# Mutating a nanobody against a universal stress protein

The target is a universal stress protein from Spirochaetota, possibly a single domain of it. The binder is a 113-residue nanobody.

Target sequence: MKRFMKKILIPIDGSESSKKGLEMGLSIAESAGASVTVLEVIEEFGPLPGYYEAPPANVNRVKWVSEQRFEKVHDPLDKTKVKWDRRVEEGYAAETIVRIAEEGKYDLIVIGSRGMNFLGRFLLGSVSDRVVHHAPCSVLVVR

Starting nanobody: QVQLVESGGGLVQPGRSLRLSCAASGYTISHYASAWYRQAPGKQRELVASIFSLGSTLYADSVKGRFTISRDNGKNTVYLQMNSLKPEDTAVYYCNVNKRKYWGQGTQVTVSS

Predicted structure:
Amino acid sequence: MKRFMKKILIPIDGSESSKKGLEMGLSIAESAGASVTVLEVIEEFGPLPGYYEAPPANVNRVKWVSEQRFEKVHDPLDKTKVKWDRRVEEGYAAETIVRIAEEGKYDLIVIGSRGMNFLGRFLLGSVSDRVVHHAPCSVLVVR
Amino acid sequence: QVQLVESGGGLVQPGRSLRLSCAASGYTISHYASAWYRQAPGKQRELVASIFSLGSTLYADSVKGRFTISRDNGKNTVYLQMNSLKPEDTAVYYCNVNKRKYWGQGTQVTVSS
Repeated sequence: MKRFMKKILIPIDGSESSKKGLEMGLSIAESAGASVTVLEVIEEFGPLPGYYEAPPANVNRVKWVSEQRFEKVHDPLDKTKVKWDRRVEEGYAAETIVRIAEEGKYDLIVIGSRGMNFLGRFLLGSVSDRVVHHAPCSVLVVR
Repeated sequence: QVQLVESGGGLVQPGRSLRLSCAASGYTISHYASAWYRQAPGKQRELVASIFSLGSTLYADSVKGRFTISRDNGKNTVYLQMNSLKPEDTAVYYCNVNKRKYWGQGTQVTVSS
């Protein structure tokens, strides 16, 4: 085999679905000897989900939201032996994920299926659906 | 039983430094986020700094660059290093752990000429 999986991109948003994505992505990275980037995209205009506290007025909003979301999903990272780093971006989620995967030459995107009930009949949420259709690499959707 | 004991407050002149400590017992501080809040007379309690489970930090705009939150997991203690103190920093400082669930009694910091 001439190509090994070396770089895995794992988008998270603080949901249980994204935590399951992180768990699976770390397991794959360990087996493959790959490194992981844990990516969070903070959308500029979205309301905060009901499971976050409102940001205090005296702190950076993006930093606050990022840290609150990350705190909900960090458990799999606490004891992992996988090499990982963290990246926070501001923008539209699916477009940013695809752009970073392209620019960073990632081999795999591991993404949670969804958290919202809007498309209850479908396995894919709007972000994961767009990522699957536009990604420059393989995508694993974790349920 | 969770207990938080704050120390290190006092009266200092502007421009000086203080180091606050919060020793925790009955609780492992590395498992959850820890924070310092402060409350001046007649004002709402406000966030000063947070340190998250994996060590990232967040600061209020008014203290960024002057204050540093840290922890020593071996001593189960959270610290706030306060440099270049200003009269506006005068407040009771509270240690908080586990999403505002556990609070210390507070330690007074007074910055006055």

The site takes in a helical stretch of the target from Lys63 to Asp78, strand residues Trp84 and Arg86, and loop residues including Glu53, Asn58 and Val59. Numbering is sequential along each chain, with no antibody scheme.

Every structure and outcome here is computed, not measured. Each mutant is built from and compared with the incumbent, the best design so far. Mutations are always in the binder.

## 1. His31 to Asn

Q: What is the best estimate: does His31 to Asn strengthen, weaken or preserve binding?

A: Strengthens, by this estimate, and the mutant becomes the incumbent. In CDR1, histidine only grazes the target's His74, and the smaller asparagine makes no lasting contact. The contacts don't explain the gain.

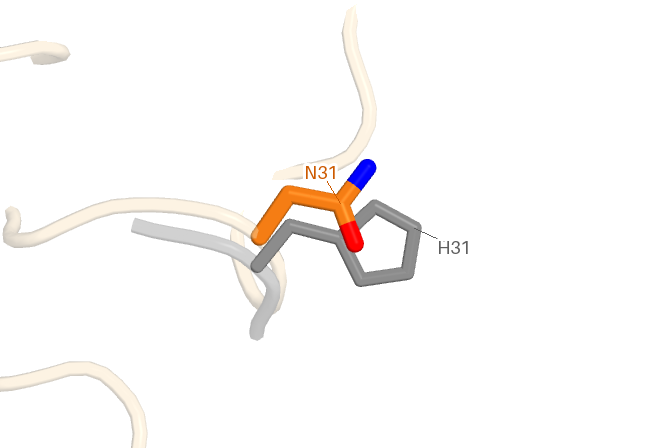
His31 to Asn, with no target residue near enough to draw; close-ups show old side chains in gray, new ones in orange and target residues in blue. Throughout, dashed lines are the polar contacts of just the one model drawn; only those that persist from model to model count as bonds in the text.

## 2. Ser53 to Pro

Q: Does Ser53 to Pro do anything to predicted binding?

A: Yes, it weakens it sharply. This CDR2 serine hydrogen-bonds to the target's Glu71 and His74, rests against that histidine, and also bonds to Glu71 through its backbone. The mutant cannot be placed reliably. Proline has neither a hydroxyl nor a backbone NH, so it probably dismantles that network.

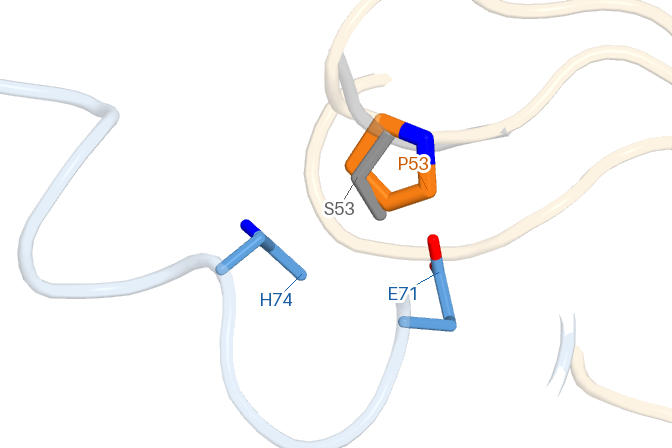
Ser53 to Pro, overlaid on the earlier pose, with target Glu71 and His74.

## 3. Phe52 to Tyr

Q: Is Phe52 to Tyr expected to increase affinity?

A: Yes, an increase is expected, and Tyr52 joins Asn31 in the incumbent. Both rings lie against the target's Glu67 and Glu71 from CDR2. The added hydroxyl may suit these polar surroundings, though no new hydrogen bond appears.

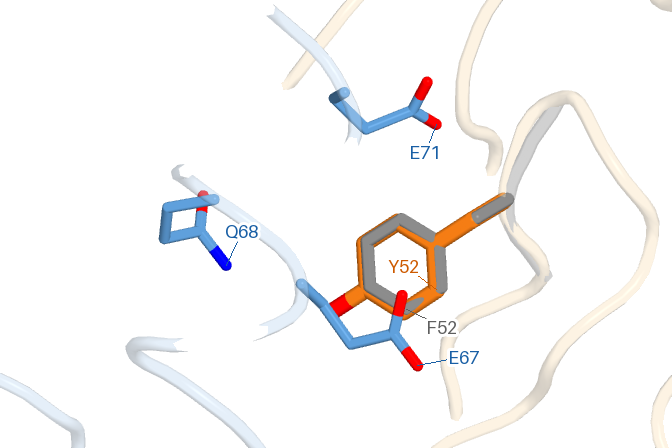
Phe52 to Tyr, with target Glu67, Gln68 and Glu71.

## 4. Leu58 to Tyr

Q: Up, down or flat: predicted binding after Leu58 to Tyr?

A: Far down. This CDR2 leucine nestles against the target's Val59, Lys63 and Trp64, whose side chains all offer nonpolar surface. With tyrosine, no dependable pose emerges. A long, rigid ring may fit poorly where a compact, branched chain sits.

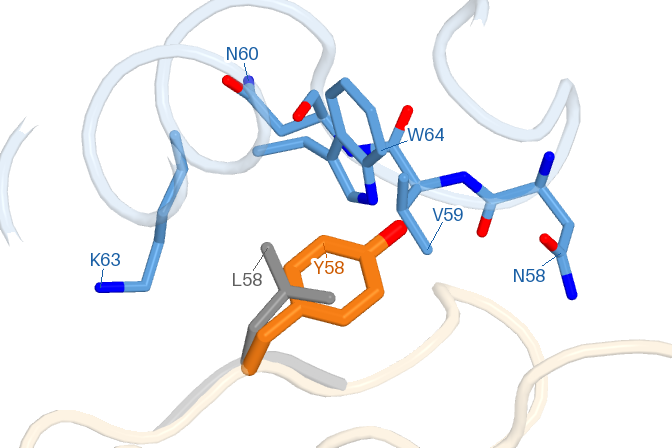
Leu58 to Tyr, overlaid on the earlier pose, with target Asn58, Val59, Asn60, Lys63 and Trp64.

## 5. Leu54 to Phe

Q: Is Leu54 to Phe likely to strengthen, weaken or preserve binding?

A: Weakens, by this estimate, and severely. In the incumbent, this CDR2 leucine sits among the target's Phe70, His74, Leu77, Asp78 and Trp84. The mutant's placement is uncertain. Phenylalanine is also hydrophobic, so its size or shape is the likelier problem.

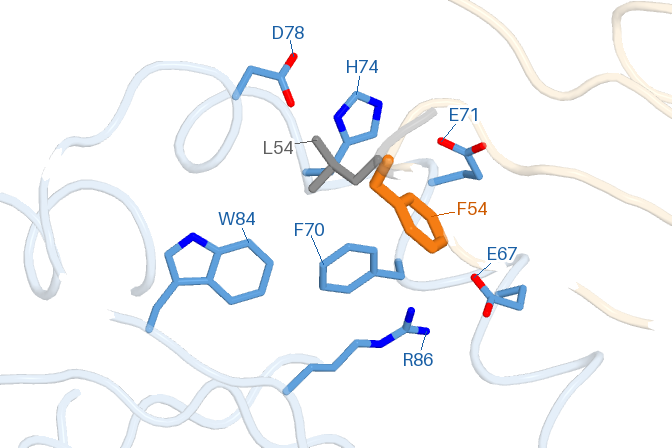
Leu54 to Phe, overlaid on the earlier pose, with target residues including Phe70, His74, Asp78 and Trp84.

## 6. Leu58 to Trp

Q: Does Leu58 to Trp change modelled binding at all?

A: Yes, it weakens it greatly. Leucine's fit against the target's Val59, Lys63 and Trp64 gives way to an unresolved pose. As with tyrosine, the patch seems a poor home for a bulky ring.

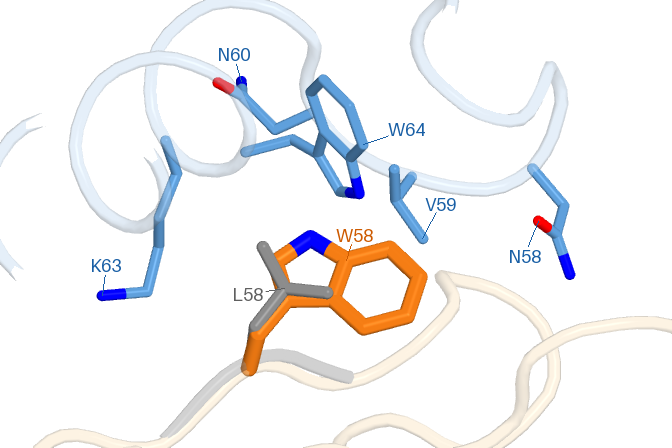
Leu58 to Trp, overlaid on the earlier pose, with target Asn58, Val59, Asn60, Lys63 and Trp64.

## 7. Leu58 to Glu

Q: Is Leu58 to Glu expected to raise affinity?

A: No; a large decrease is expected. Glutamate could in principle pair with the target's Lys63, but the mutant finds no convincing pose. Leucine probably uses that lysine's hydrocarbon stem, along with the target's Val59 and Trp64, and a charge is costly to bury there.

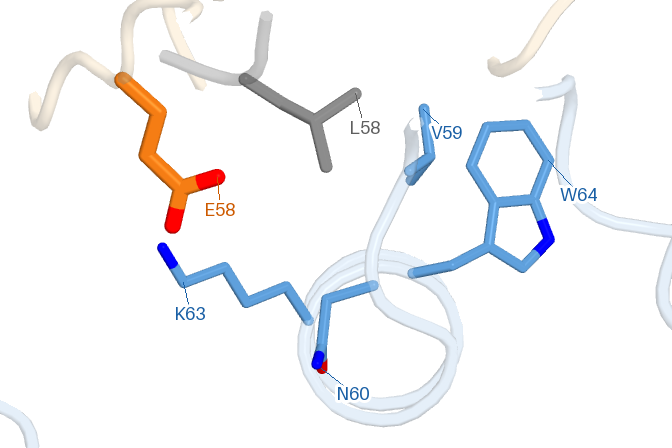
Leu58 to Glu, with target Val59, Asn60, Lys63 and Trp64.

## 8. Ala33 to Gly

Q: Up, down or flat: computed binding after Ala33 to Gly?

A: Down, so alanine stays. This CDR1 position has a backbone hydrogen bond to the target's Glu71 in the starting design, but by now only brushes it, as does glycine. Elsewhere, the binder's Leu54 loses touch with the target's Leu77. Alanine's methyl group may help steady the binding loops.

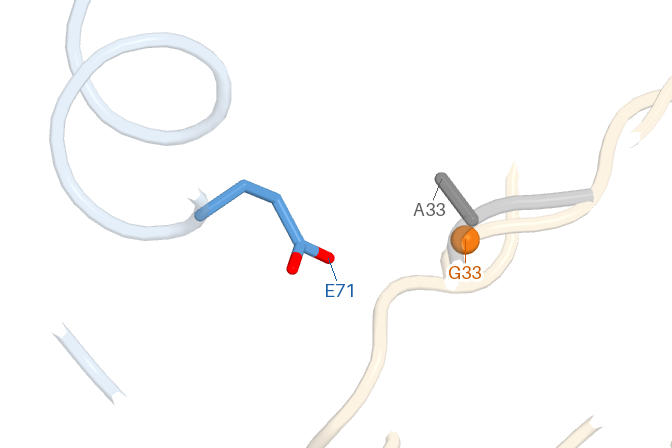
Ala33 to Gly, with target Glu71.

## 9. Leu58 to Asp

Q: At a best estimate, does Leu58 to Asp strengthen, weaken or preserve binding?

A: Weakens it heavily, by this estimate, and leaves the pose in doubt. Aspartate is near leucine in size but offers little nonpolar surface to the target's Val59, Lys63 and Trp64. Taken with the rings and glutamate, this suggests that both shape and hydrophobicity matter.

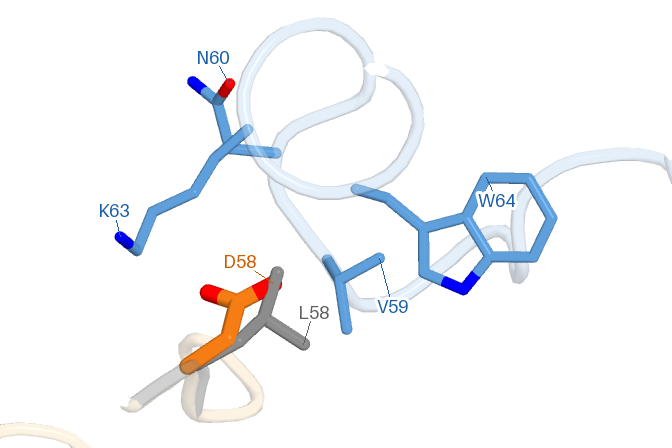
Leu58 to Asp, overlaid on the earlier pose, with target Val59, Asn60, Lys63 and Trp64.

## 10. Leu54 to Met

Q: Does Leu54 to Met have any effect on predicted binding?

A: Yes, it weakens it a great deal. Methionine keeps leucine's contacts with the target's Phe70, His74 and Trp84 but loses Leu77 and Asp78. An unbranched, flexible chain apparently fills this pocket less well, despite similar size and chemistry.

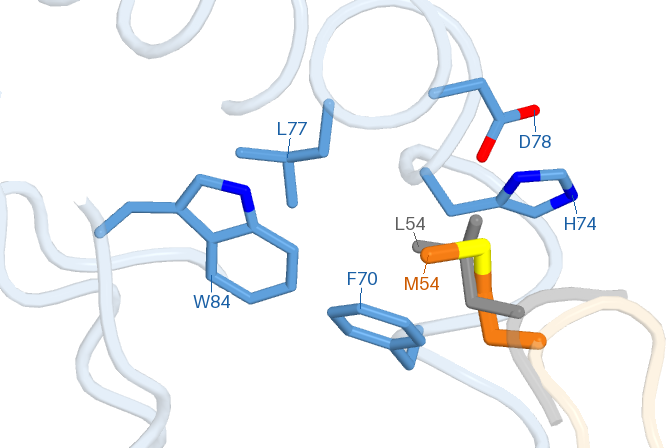
Leu54 to Met, with target Phe70, His74, Leu77, Asp78 and Trp84.

## 11. Leu54 to Arg

Q: Is Leu54 to Arg expected to improve affinity?

A: No; a steep drop is expected. Arginine still lies against the target's Phe70, His74, Asp78 and Trp84, and adds a salt bridge to Asp78. But it loses the target's Leu77, and the binder's Lys99 now sits near the like-charged target Lys72. The bridge apparently cannot repay those costs and the loss of leucine's shape.

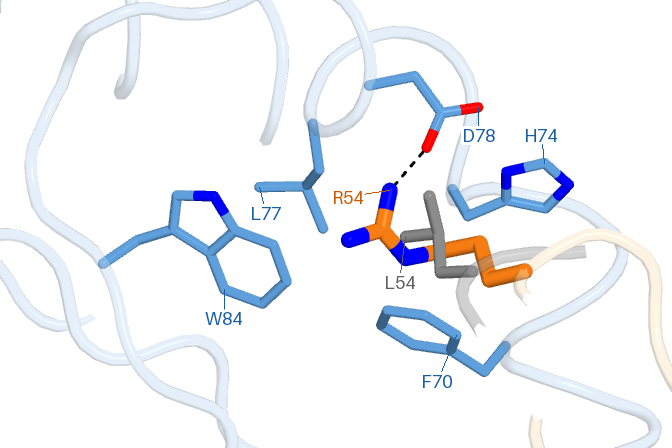
Leu54 to Arg, with target Phe70, His74, Leu77, Asp78 and Trp84.

## 12. Ser53 to Asp

Q: Up, down or flat: modelled binding after Ser53 to Asp?

A: Sharply down, with no trustworthy pose. Serine's hydroxyl can donate a hydrogen bond to the target's Glu71, whereas aspartate would likely repel it. Like proline, it removes the small hydroxyl that seems to suit both that glutamate and the target's His74.

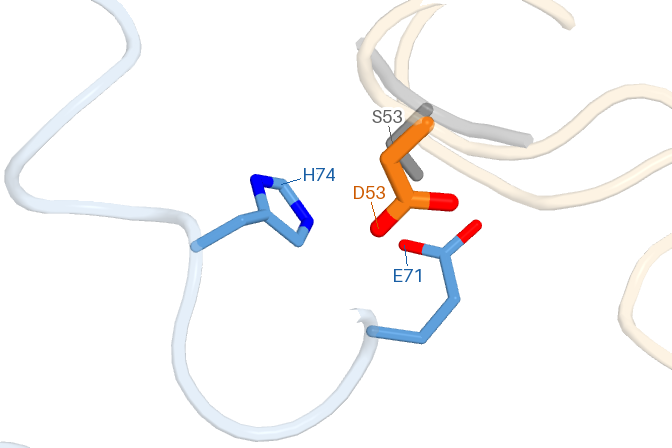
Ser53 to Asp, overlaid on the earlier pose, with target Glu71 and His74.

## 13. Ser56 to Tyr

Q: Would you estimate that Ser56 to Tyr strengthens, weakens or preserves binding?

A: Weakens, by this estimate, and by a lot. This CDR2 serine hydrogen-bonds to the target's Glu67, while the mutant has no clear placement. Tyrosine keeps a hydroxyl but probably holds it too far out to make the same bond.

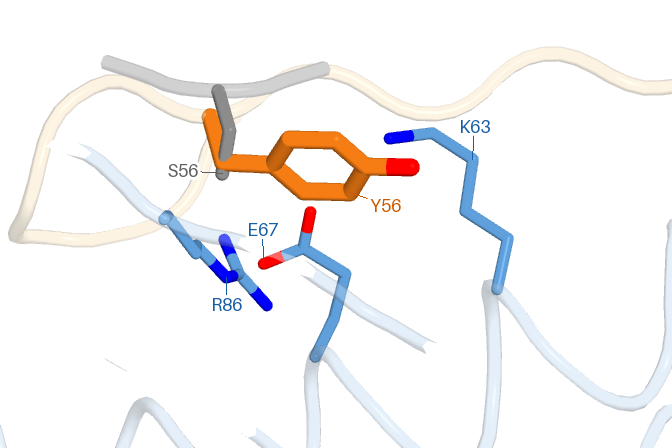
Ser56 to Tyr, overlaid on the earlier pose, with target Lys63, Glu67 and Arg86.

## 14. Tyr32 to Lys

Q: Does Tyr32 to Lys do anything to computed binding?

A: Yes, it strengthens it, and Lys32 joins Asn31 and Tyr52 in the incumbent. The CDR1 tyrosine only skims the target's Glu71, and lysine forms no persistent contact. A positive charge might help near this acidic helix, but the contacts don't establish a cause.

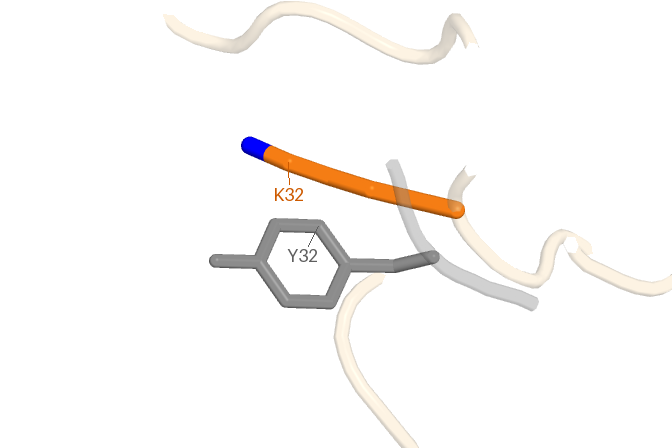
Tyr32 to Lys, with no target residue near enough to draw.

## 15. Ser56 to Asn

Q: Is Ser56 to Asn expected to increase affinity?

A: No; a large decrease is expected. Serine's hydrogen bond to the target's Glu67 disappears, and asparagine finds no stable partner. The pose shifts, and the binder's Leu54 comes away from the target's His74. As with tyrosine, a longer polar side chain seems unable to reproduce serine's geometry.

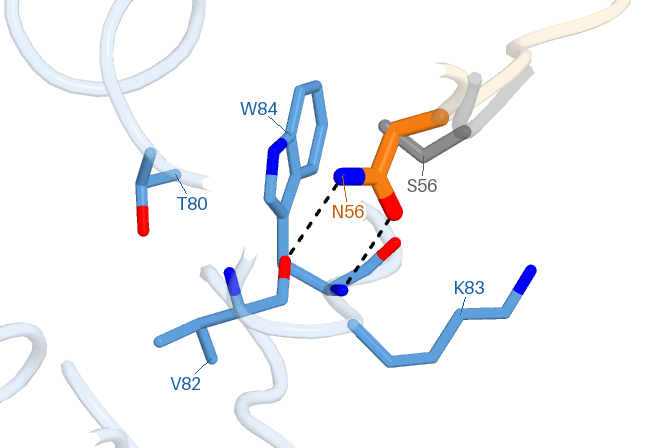
Ser56 to Asn, with the old binder overlaid on the new pose beside target Thr80, Val82, Lys83 and Trp84.

## What this target wants

The best design carries His31 to Asn, Tyr32 to Lys and Phe52 to Tyr. It is predicted to bind far better than the start, with a confidently modelled interface.

Final nanobody: QVQLVESGGGLVQPGRSLRLSCAASGYTISNKASAWYRQAPGKQRELVASIYSLGSTLYADSVKGRFTISRDNGKNTVYLQMNSLKPEDTAVYYCNVNKRKYWGQGTQVTVSS

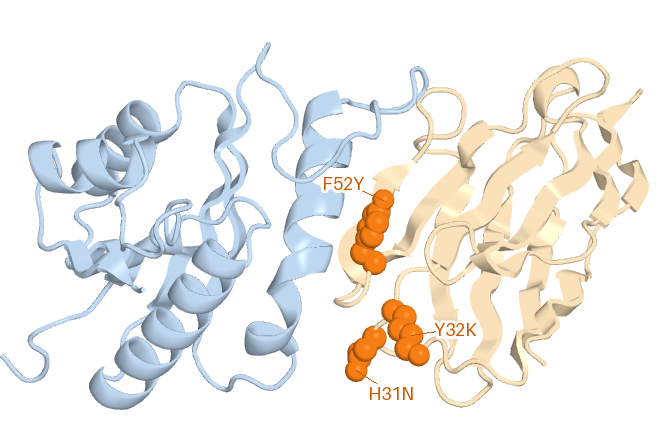
The final complex, with the target in pale blue, the binder in pale orange and side chains that differ from the start as orange spheres.

CDR2 carries most of the interface. The predictions favor leucine at binder position 54, in the pocket around the target's Phe70 and Trp84, and at binder position 58, against the target's Val59, Lys63 and Trp64. They favor small hydroxyls at binder Ser53, facing the target's Glu71 and His74, and at binder Ser56, facing its Glu67. Binder Tyr52 is preferred to phenylalanine against those glutamates.

Other contacts persist but go untested. The binder's Leu47 and Asp61 hydrogen-bond through their backbones to the target's Asn58, as binder Thr57 does to target Lys63. In CDR3, Arg100 forms a salt bridge with the target's Glu53.

The predictions argue against rings or the tested charges in place of either leucine, methionine at binder position 54, larger residues in place of either CDR2 serine, and glycine at binder position 33. They favor polar Asn31 and Lys32 at the binder's CDR1 rim, where the gains come without any new direct contact.